Student: Which surface of the target does this binder cover?

Tutor: A mostly helical patch, with adjoining loops, on a winged helix-turn-helix transcriptional regulator from Streptomycetaceae. It mixes hydrophobic side chains with polar groups and positively charged arginines.

Student: The target's sequence is: MSLRYPRITRTRQERPAAVEPKARKPQLPHRLGGLTVDPEARIATAGEREFPLTFMEFELLTHLVANPRRVHTRRQLLTVIWGPGNSSGARTIDVHVARLRRKLGPEYQALIKTVRQVGYALDPSKAMAD

The starting design, an 86-residue minibinder, is: QEEDEEETPEARMILEIMIDIQEILMNPYNELSDSELEIIENTLLFFRKKILKRKDRHSRIGREDMSYALNALKLVREKRRIVRAQ

Predicted structure:
């Protein structure tokens, strides 16, 4: 099927330059093996490599690393990331997880565990394979 | 063609495009021009028309994600209109 191609996939995560009002508590970087997720800088890195996450992919990763081992339903993730009342279908979470896994690559994609028919969890033991 | 729970490659591609649009609209750091919003709207209406015209409207991703994206676009435009009226 030939499409009139939309080239509006140029979402790049831009770092806020301390524009936000005083935050309630600073979010410290999360470190899992070689992976660092810095909520303040909105950067996810492994060594010198920065992962090119979109805004929502970064929100998803940050939420998962901040709540390790906890099983999140797809609806819970939709509510936290997309907000209450703004529900897409559950497949939206699946696509975001697939994209996030692809960007994390073979070293870190196993961090995000699928819990069949329930949702997803972060397994920090999968960052420690070295 | 089939009303299966798994996605066809076309249904997956449409879902991913809708998600790309959501990413653009929902990012609070994006400053979207009027022309960019128009392009987004035309893109959504194009896919909506294709979805409604084809027999694969059993794809569950088309209706929900299209409605969500159109609503997000509406909200961005409403915020823009309010700011410009001040």
């Amino acid at each position: 099927m030939s499409l009139r191609y939309p080239r509006i996939t140029r979402t790049r995560q831009e770092r806020p330059a301390a524009v936000e009002p005083k935050a309630r508590k600073p979010q410290l970087p999360h470190r899992l093996g070689g992976l660092t997720v810095d909520p303040e800088a909105r950067i996810a890195t492994a060594g010198e490599r920065e992962f090119p996450l979109t805004f929502m992919e970064f929100e998803l990763l940050t939420h998962l690393v901040a709540n390790p081992r906890r099983v999140h339903t797809r609806r819970q993730l939709l509510t936290v990331i997309w907000g209450p009342g703004n529900s897409s279908g559950a497949r939206t979470i699946d696509v975001h997880v697939a994209r996030l896994r692809r960007k994390l690559g073979p070293e870190y994609q196993a961090l995000i565990k699928t819990v069949r028919q329930v949702g997803y969890a972060l397994d920090p033991s999968k960052a420690m394979a070295d | 063609q089939e009303e299966d729970e798994e996605e066809t490659p076309e249904a997956r591609m449409i879902l991913e495009i809708m998600i790309d649009i959501q990413e653009i609209l929902m990012n609070p750091y994006n400053e979207l021009s009027d022309s960019e919003l128009e392009i987004i709207e035309n893109t959504l209406l194009f896919f909506r028309k294709k979805i409604l015209k084809r027999k694969d409207r059993h794809s569950r991703i088309g209706r929900e994600d299209m409605s969500y994206a159109l609503n997000a676009l509406k909200l961005v435009r409403e915020k823009r209109r309010i700011v410009r009226a001040q």

How do they meet?

Tutor: The structures are predictions, and every effect comes from comparing computed interfaces, not from measurement. On the binder's first helix, Leu15 and Ile19 lie against target Val95, Glu16 and Asp20 form salt bridges with target Arg99, and Glu23 reaches target Thr54, Met56 and His96. The following loop covers target Phe55, and the third helix meets target Trp82, Arg91 and Thr92. Each mutant is compared with the parent, the best design so far.

Student: What does Ile19→Val + Glu23→Met do?

Tutor: It is predicted to weaken binding. In the parent, Ile19 rests on target Thr92 and Val95, while Glu23 hydrogen-bonds to target Thr54, His96 and the backbone of Met56. Methionine is a poor substitute for those bonds, but the mutant has no reliable placement, and this pair cannot tell us which mutation is responsible.

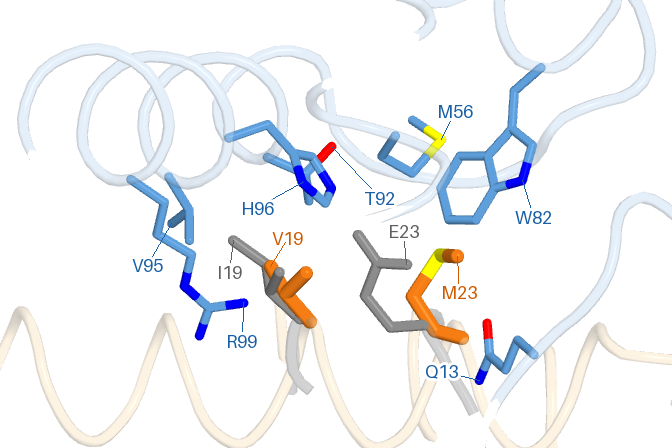
Ile19→Val + Glu23→Met near target Met56, Thr92, Val95 and His96, with old side chains gray, new ones orange and target residues blue. Throughout, dashed lines are the polar contacts of just the one model drawn; the description keeps to bonds found in a majority of the models.

Student: And Glu23→Lys?

Tutor: The predicted effect is negative. Lysine reverses the charge and puts a hydrogen-bond donor where glutamate accepts a bond from the backbone of target Met56. That mismatch is a plausible cause, though the new contacts are uncertain.

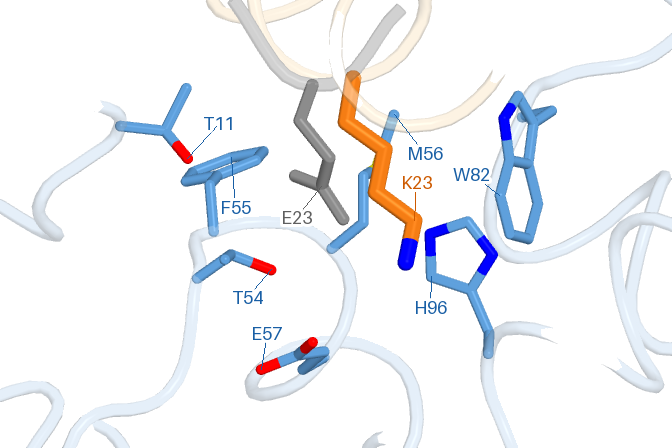
Glu23→Lys laid onto the parent's pose, beside target Thr54, Met56, Glu57 and His96.

Student: What about Leu15→Pro + Phe47→Trp?

Tutor: This is a poorer predicted binder, with no dependable docking. Binder Leu15 leans on target Arg91 and Val95, whereas Phe47, in the second helix, has no lasting contact with the target. Proline could disturb the first helix and tryptophan could crowd the binder's fold, but their effects cannot be separated.

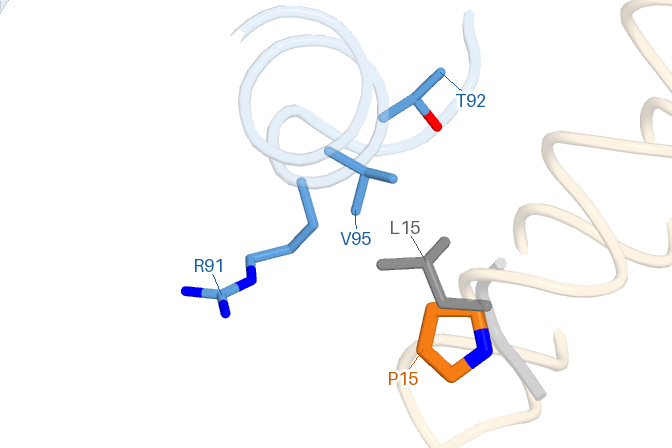
Leu15→Pro laid onto the parent's pose, with target Arg91, Thr92 and Val95.

Student: How does Glu23→Leu fare?

Tutor: Predicted binding is reduced. Leucine could in principle lie against target Met56, but its side chain cannot hydrogen-bond to target Thr54 or His96. This is an inference from the parent, since the mutant's position is unresolved.

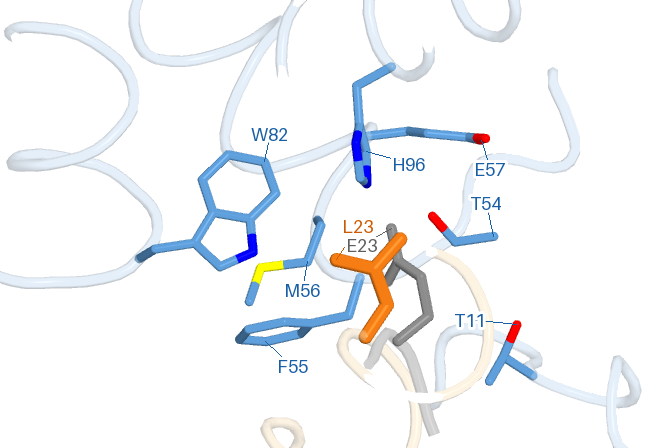
Glu23→Leu superimposed on the parent's pose, near target Thr54, Met56 and His96.

Student: What happens with Asp65→His?

Tutor: It has a negative predicted effect. Asp65, on the binder's third helix, hydrogen-bonds to target Thr92. Histidine is bulkier and lacks the negative charge, which may suit the neighbourhood of target Arg91 less well. No trustworthy arrangement emerges to confirm that.

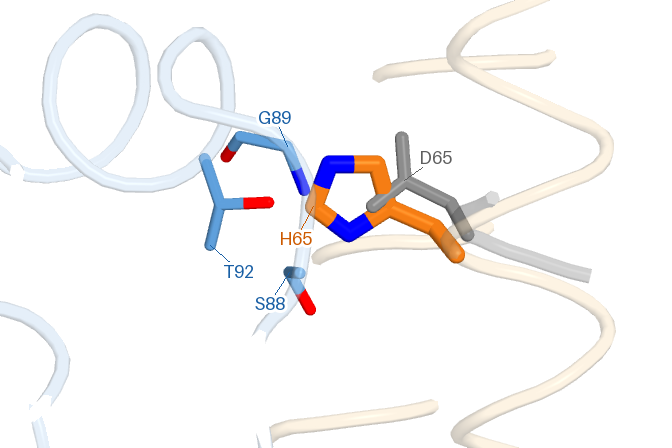
Asp65→His laid onto the parent's pose, with target Ser88, Gly89 and Thr92.

Student: And Glu23→Ile?

Tutor: That is predicted to weaken binding, and it leaves the docking uncertain. Like leucine, isoleucine offers only hydrocarbon to the polar groups on the target that glutamate engages.

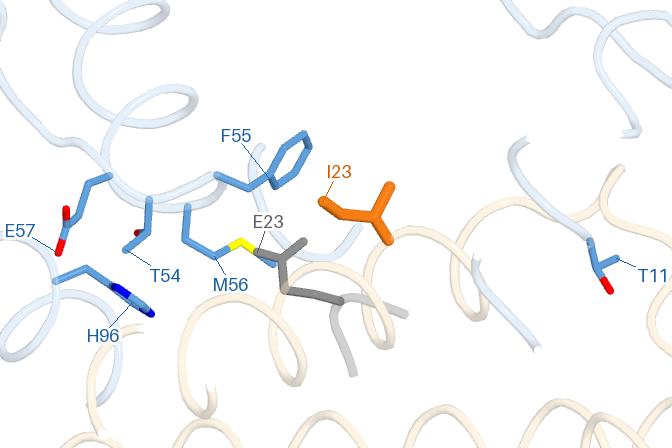
Glu23→Ile beside target Thr54, Phe55, Met56 and His96.

Student: What does Ile19→Val do alone?

Tutor: Predicted binding is greatly improved, and this mutant becomes the parent. Valine keeps the contacts with target Thr92 and Val95 and, as the binder shifts, also meets His96 and Arg99. Binder Leu15 now touches target Thr92, and binder Gln22 hydrogen-bonds to target Thr92 and His96. In exchange, the binder gives up the hydrogen bonds from Glu23 to target His96 and from Asp65 to target Thr92, along with Tyr68's contact with target Asn86.

Being one carbon smaller, valine may let the helix settle more snugly. The result also points to Glu23→Met as the liability in the earlier pair.

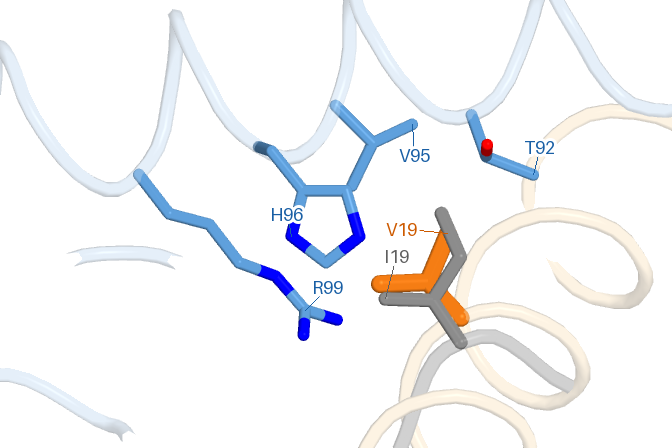
Ile19→Val among target Thr92, Val95, His96 and Arg99.

Student: On this parent, what about Glu23→Val?

Tutor: The predicted effect is strongly negative. Binder Glu23 still hydrogen-bonds to target Thr54 and the Met56 backbone, despite sitting near the like charge of target Glu57. Valine's side chain can make neither bond, which may be why no convincing complex is predicted.

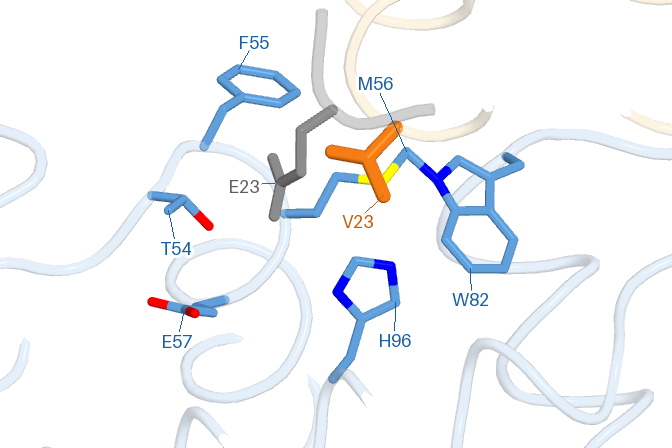
Glu23→Val laid onto the parent's pose, near target Thr54, Met56, Glu57 and His96.

Student: And Met26→Leu + Glu64→Asp?

Tutor: Predicted binding is reduced. Leucine touches target Met56 and Trp82, as methionine does. Binder Glu64 lies against target Arg91, but the shorter aspartate only grazes target Ser88. Binder Asp65 also loses the salt bridge to target Arg91 that it has in this parent, and binder Leu15 leaves target Val95. A looser hold around that arginine may explain the result, but neither mutation is isolated.

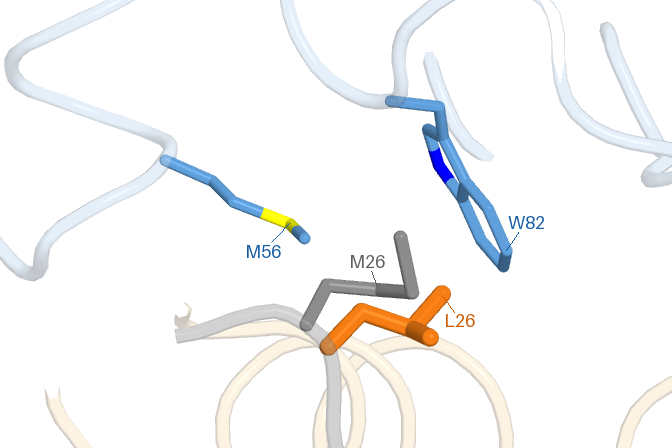
Met26→Leu with target Met56 and Trp82, the parent laid onto the new pose.

Student: What comes of Tyr68→Leu?

Tutor: It is predicted to strengthen binding, and it is carried forward. From the third helix, both side chains rest on target Gly89 and Thr92. Elsewhere, binder Glu16 gains contact with target Val95, while binder Gln22 loses its hydrogen bond to target Thr92. Leucine may fit more easily than the large ring, though the contacts do not clearly explain the gain.

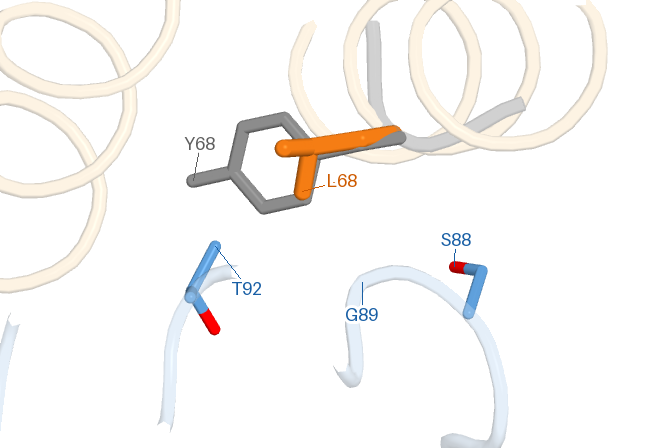
Tyr68→Leu beside target Ser88, Gly89 and Thr92.

Student: How about Glu23→Thr?

Tutor: It makes a poorer predicted binder. Threonine still touches target Thr54 and Met56, but without glutamate's hydrogen bonds or its contact with target His96. The binder shifts, and its Val19 parts from target Arg99. A polar group alone seems insufficient, so reach or charge probably matters too.

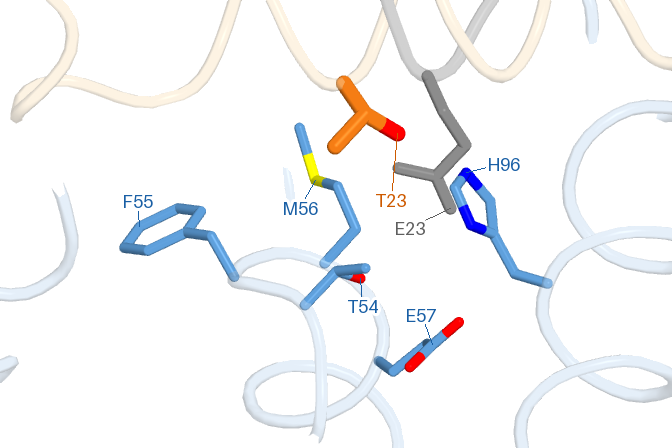
Glu23→Thr near target Thr54, Met56 and His96.

Student: And Val19→Ser?

Tutor: Predicted binding is sharply reduced. Valine nestles among target Thr92, Val95, His96 and Arg99, whereas with serine the binder sits differently and this position touches target Ile8. Smaller is therefore not always better here. Serine probably lacks the hydrophobic surface needed to seat the helix.

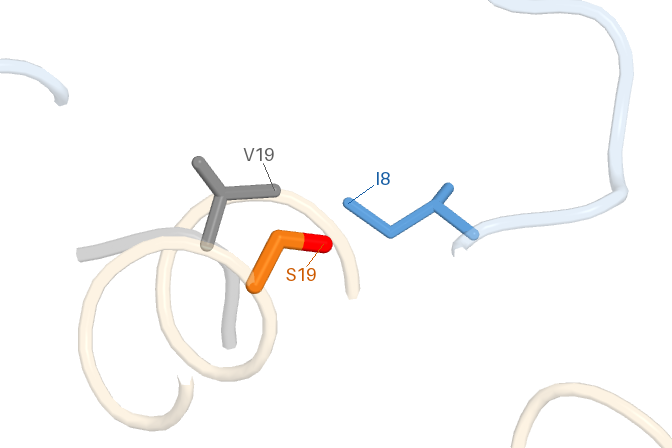
Val19→Ser with target Ile8, the parent laid onto the new pose.

Student: What does Asp65→Gln do?

Tutor: It is predicted to weaken binding greatly. Neutral glutamine cannot replace aspartate's salt bridge to target Arg91, and the mutant cannot be placed with any certainty. Together with the histidine result, this suggests that a short, acidic side chain suits the position.

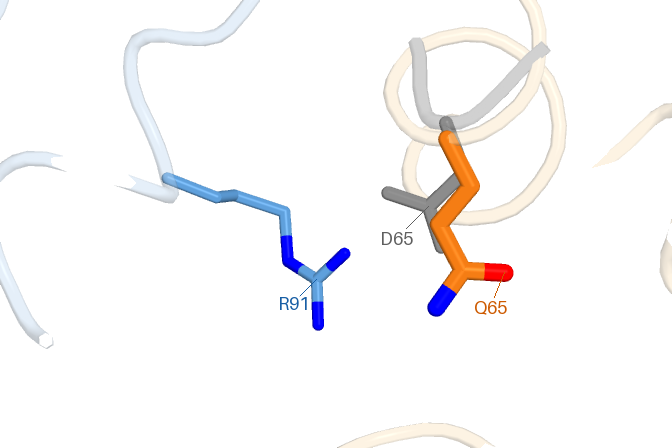
Asp65→Gln superimposed on the parent's pose, with target Arg91.

Student: What about Glu23→Met by itself?

Tutor: The predicted effect is large and negative. Methionine contacts target Pro6 and Met56, but glutamate's hydrogen bonds are gone. As the binder moves, its Glu16 loses the salt bridge to target Arg99, its Val19 leaves that same arginine, and its Gln22 leaves target Trp82. Binder Arg60 also approaches the like-charged target Arg74. Glutamate thus appears to help position the whole helix.

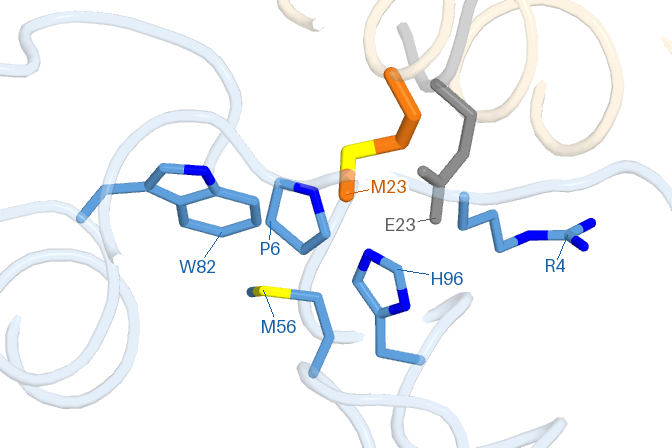
Glu23→Met with target Pro6, Met56, Trp82 and His96, the parent laid onto the new pose.

Student: And Glu23→Trp?

Tutor: This is a much poorer predicted binder. The ring lies against target Met56 and Trp82 without reproducing glutamate's hydrogen bonds. In the shifted complex, binder Gln22 loses its bond to target His96, while binder Val19 and Asn27 separate from target Arg99 and Phe55, respectively. Extra bulk apparently cannot compensate for the polar anchor.

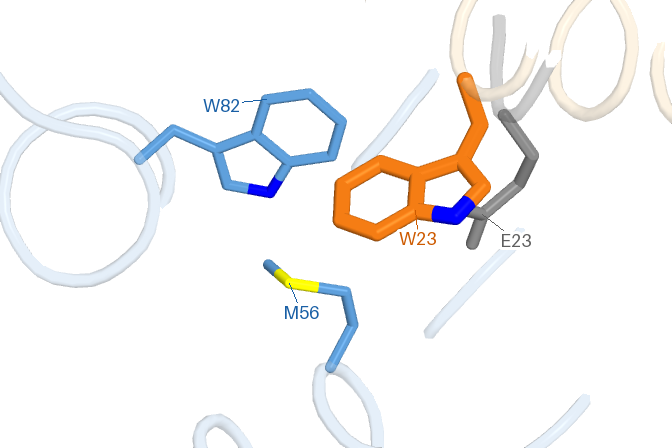
Glu23→Trp with target Met56 and Trp82, the parent overlaid on the new pose.

Student: How does Pro28→Tyr turn out?

Tutor: Predicted binding is greatly reduced. Pro28 sits in the binder loop that covers target Phe55, and touches that ring itself. Proline's rigidity may shape the loop, or tyrosine may simply be too large. The mutant's placement is too uncertain to say which.

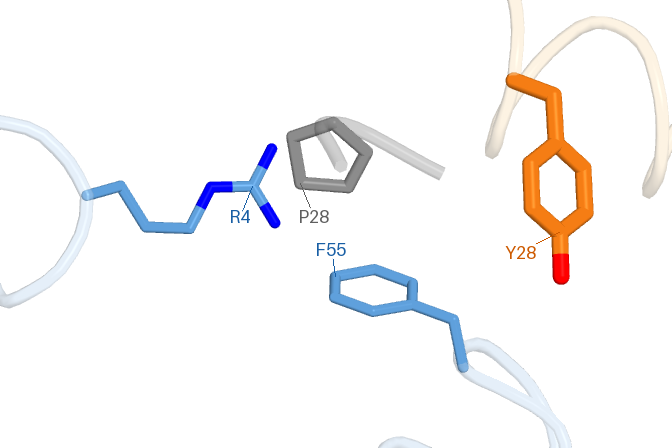
Pro28→Tyr laid onto the parent's pose, with target Arg4 and Phe55.

Student: What about Glu36→Gln + Ala72→Leu?

Tutor: The predicted effect is positive, and both mutations enter the parent. Position 36, in the binder's second helix, has no persistent target contact before or after. Neither does Ala72 in the third helix, but leucine there reaches target Trp82, and the binder shifts. That hydrophobic contact is the likelier explanation, though no single mutant establishes it.

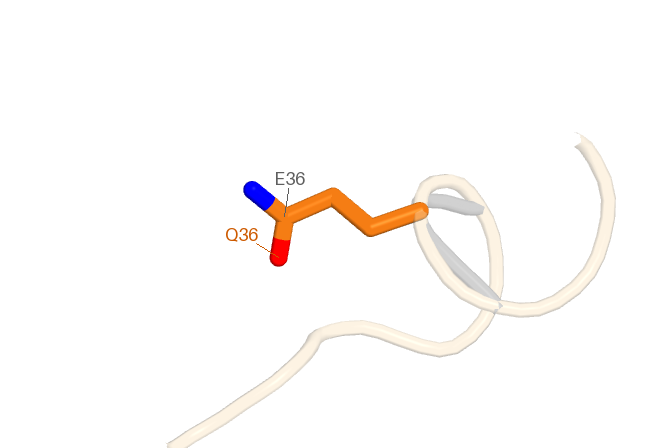
Glu36→Gln, with the parent laid onto the new pose and no target residue close enough to draw.

Student: And Glu16→Arg + Asp20→Phe?

Tutor: Together they are predicted to weaken binding severely. Both of the parent's acids form salt bridges with target Arg99. In the shifted mutant, arginine only brushes target Val95 and Arg99, and phenylalanine finds no stable partner. Lost charge pairing is the probable cause, with each mutation's share unknown.

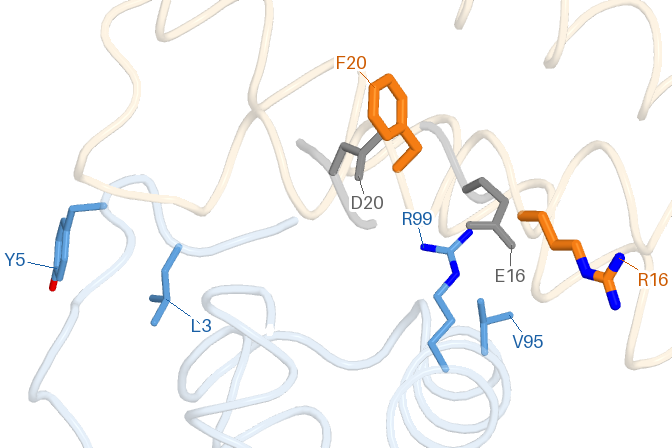
Glu16→Arg + Asp20→Phe with target Leu3, Tyr5, Val95 and Arg99.

Student: Which design is best overall?

Tutor: The one carrying Ile19→Val + Glu36→Gln + Tyr68→Leu + Ala72→Leu. It is a far better predicted binder than the start, and its interface is modelled with confidence.

Its sequence is: QEEDEEETPEARMILEIMVDIQEILMNPYNELSDSQLEIIENTLLFFRKKILKRKDRHSRIGREDMSLALNLLKLVREKRRIVRAQ

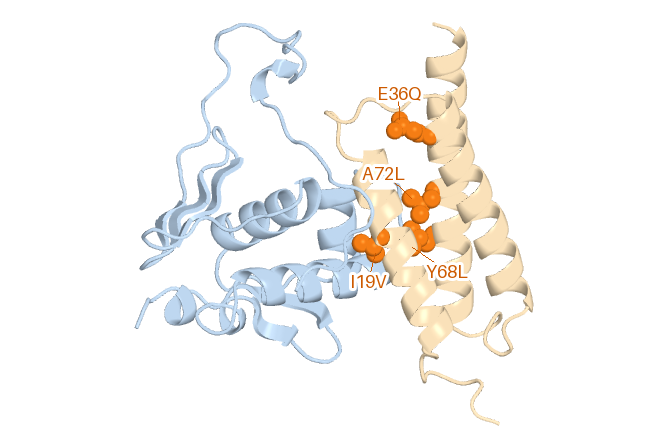
The whole final complex, with the target pale blue, the binder pale orange and the side chains that differ from the start as orange spheres.

Student: So what does this target want from a binder?

Tutor: The predictions favor a close hydrophobic fit held in place by polar contacts. On the binder's first helix, that means valine at 19, against target Thr92, Val95 and His96, and glutamate at 23, hydrogen-bonded to target Thr54 and the Met56 backbone. Binder Gln22 adds a hydrogen bond to target His96, though no mutant tests it.

They also favor acids facing the target's arginines, with binder Glu16 and Asp20 at Arg99 and binder Asp65 at Arg91. In the binder's loop, Pro28 suits target Phe55. On the third helix, leucine is preferred to tyrosine at 68, and leucine at 72 probably helps cover target Trp82.

The changes they disfavor are replacing binder Glu23, even with another polar residue, putting serine at 19 or tyrosine at 28, and removing the negative charges opposite the arginines. Proline at 15 and a shorter acid at 64 are also suspect, although each appears only alongside another mutation.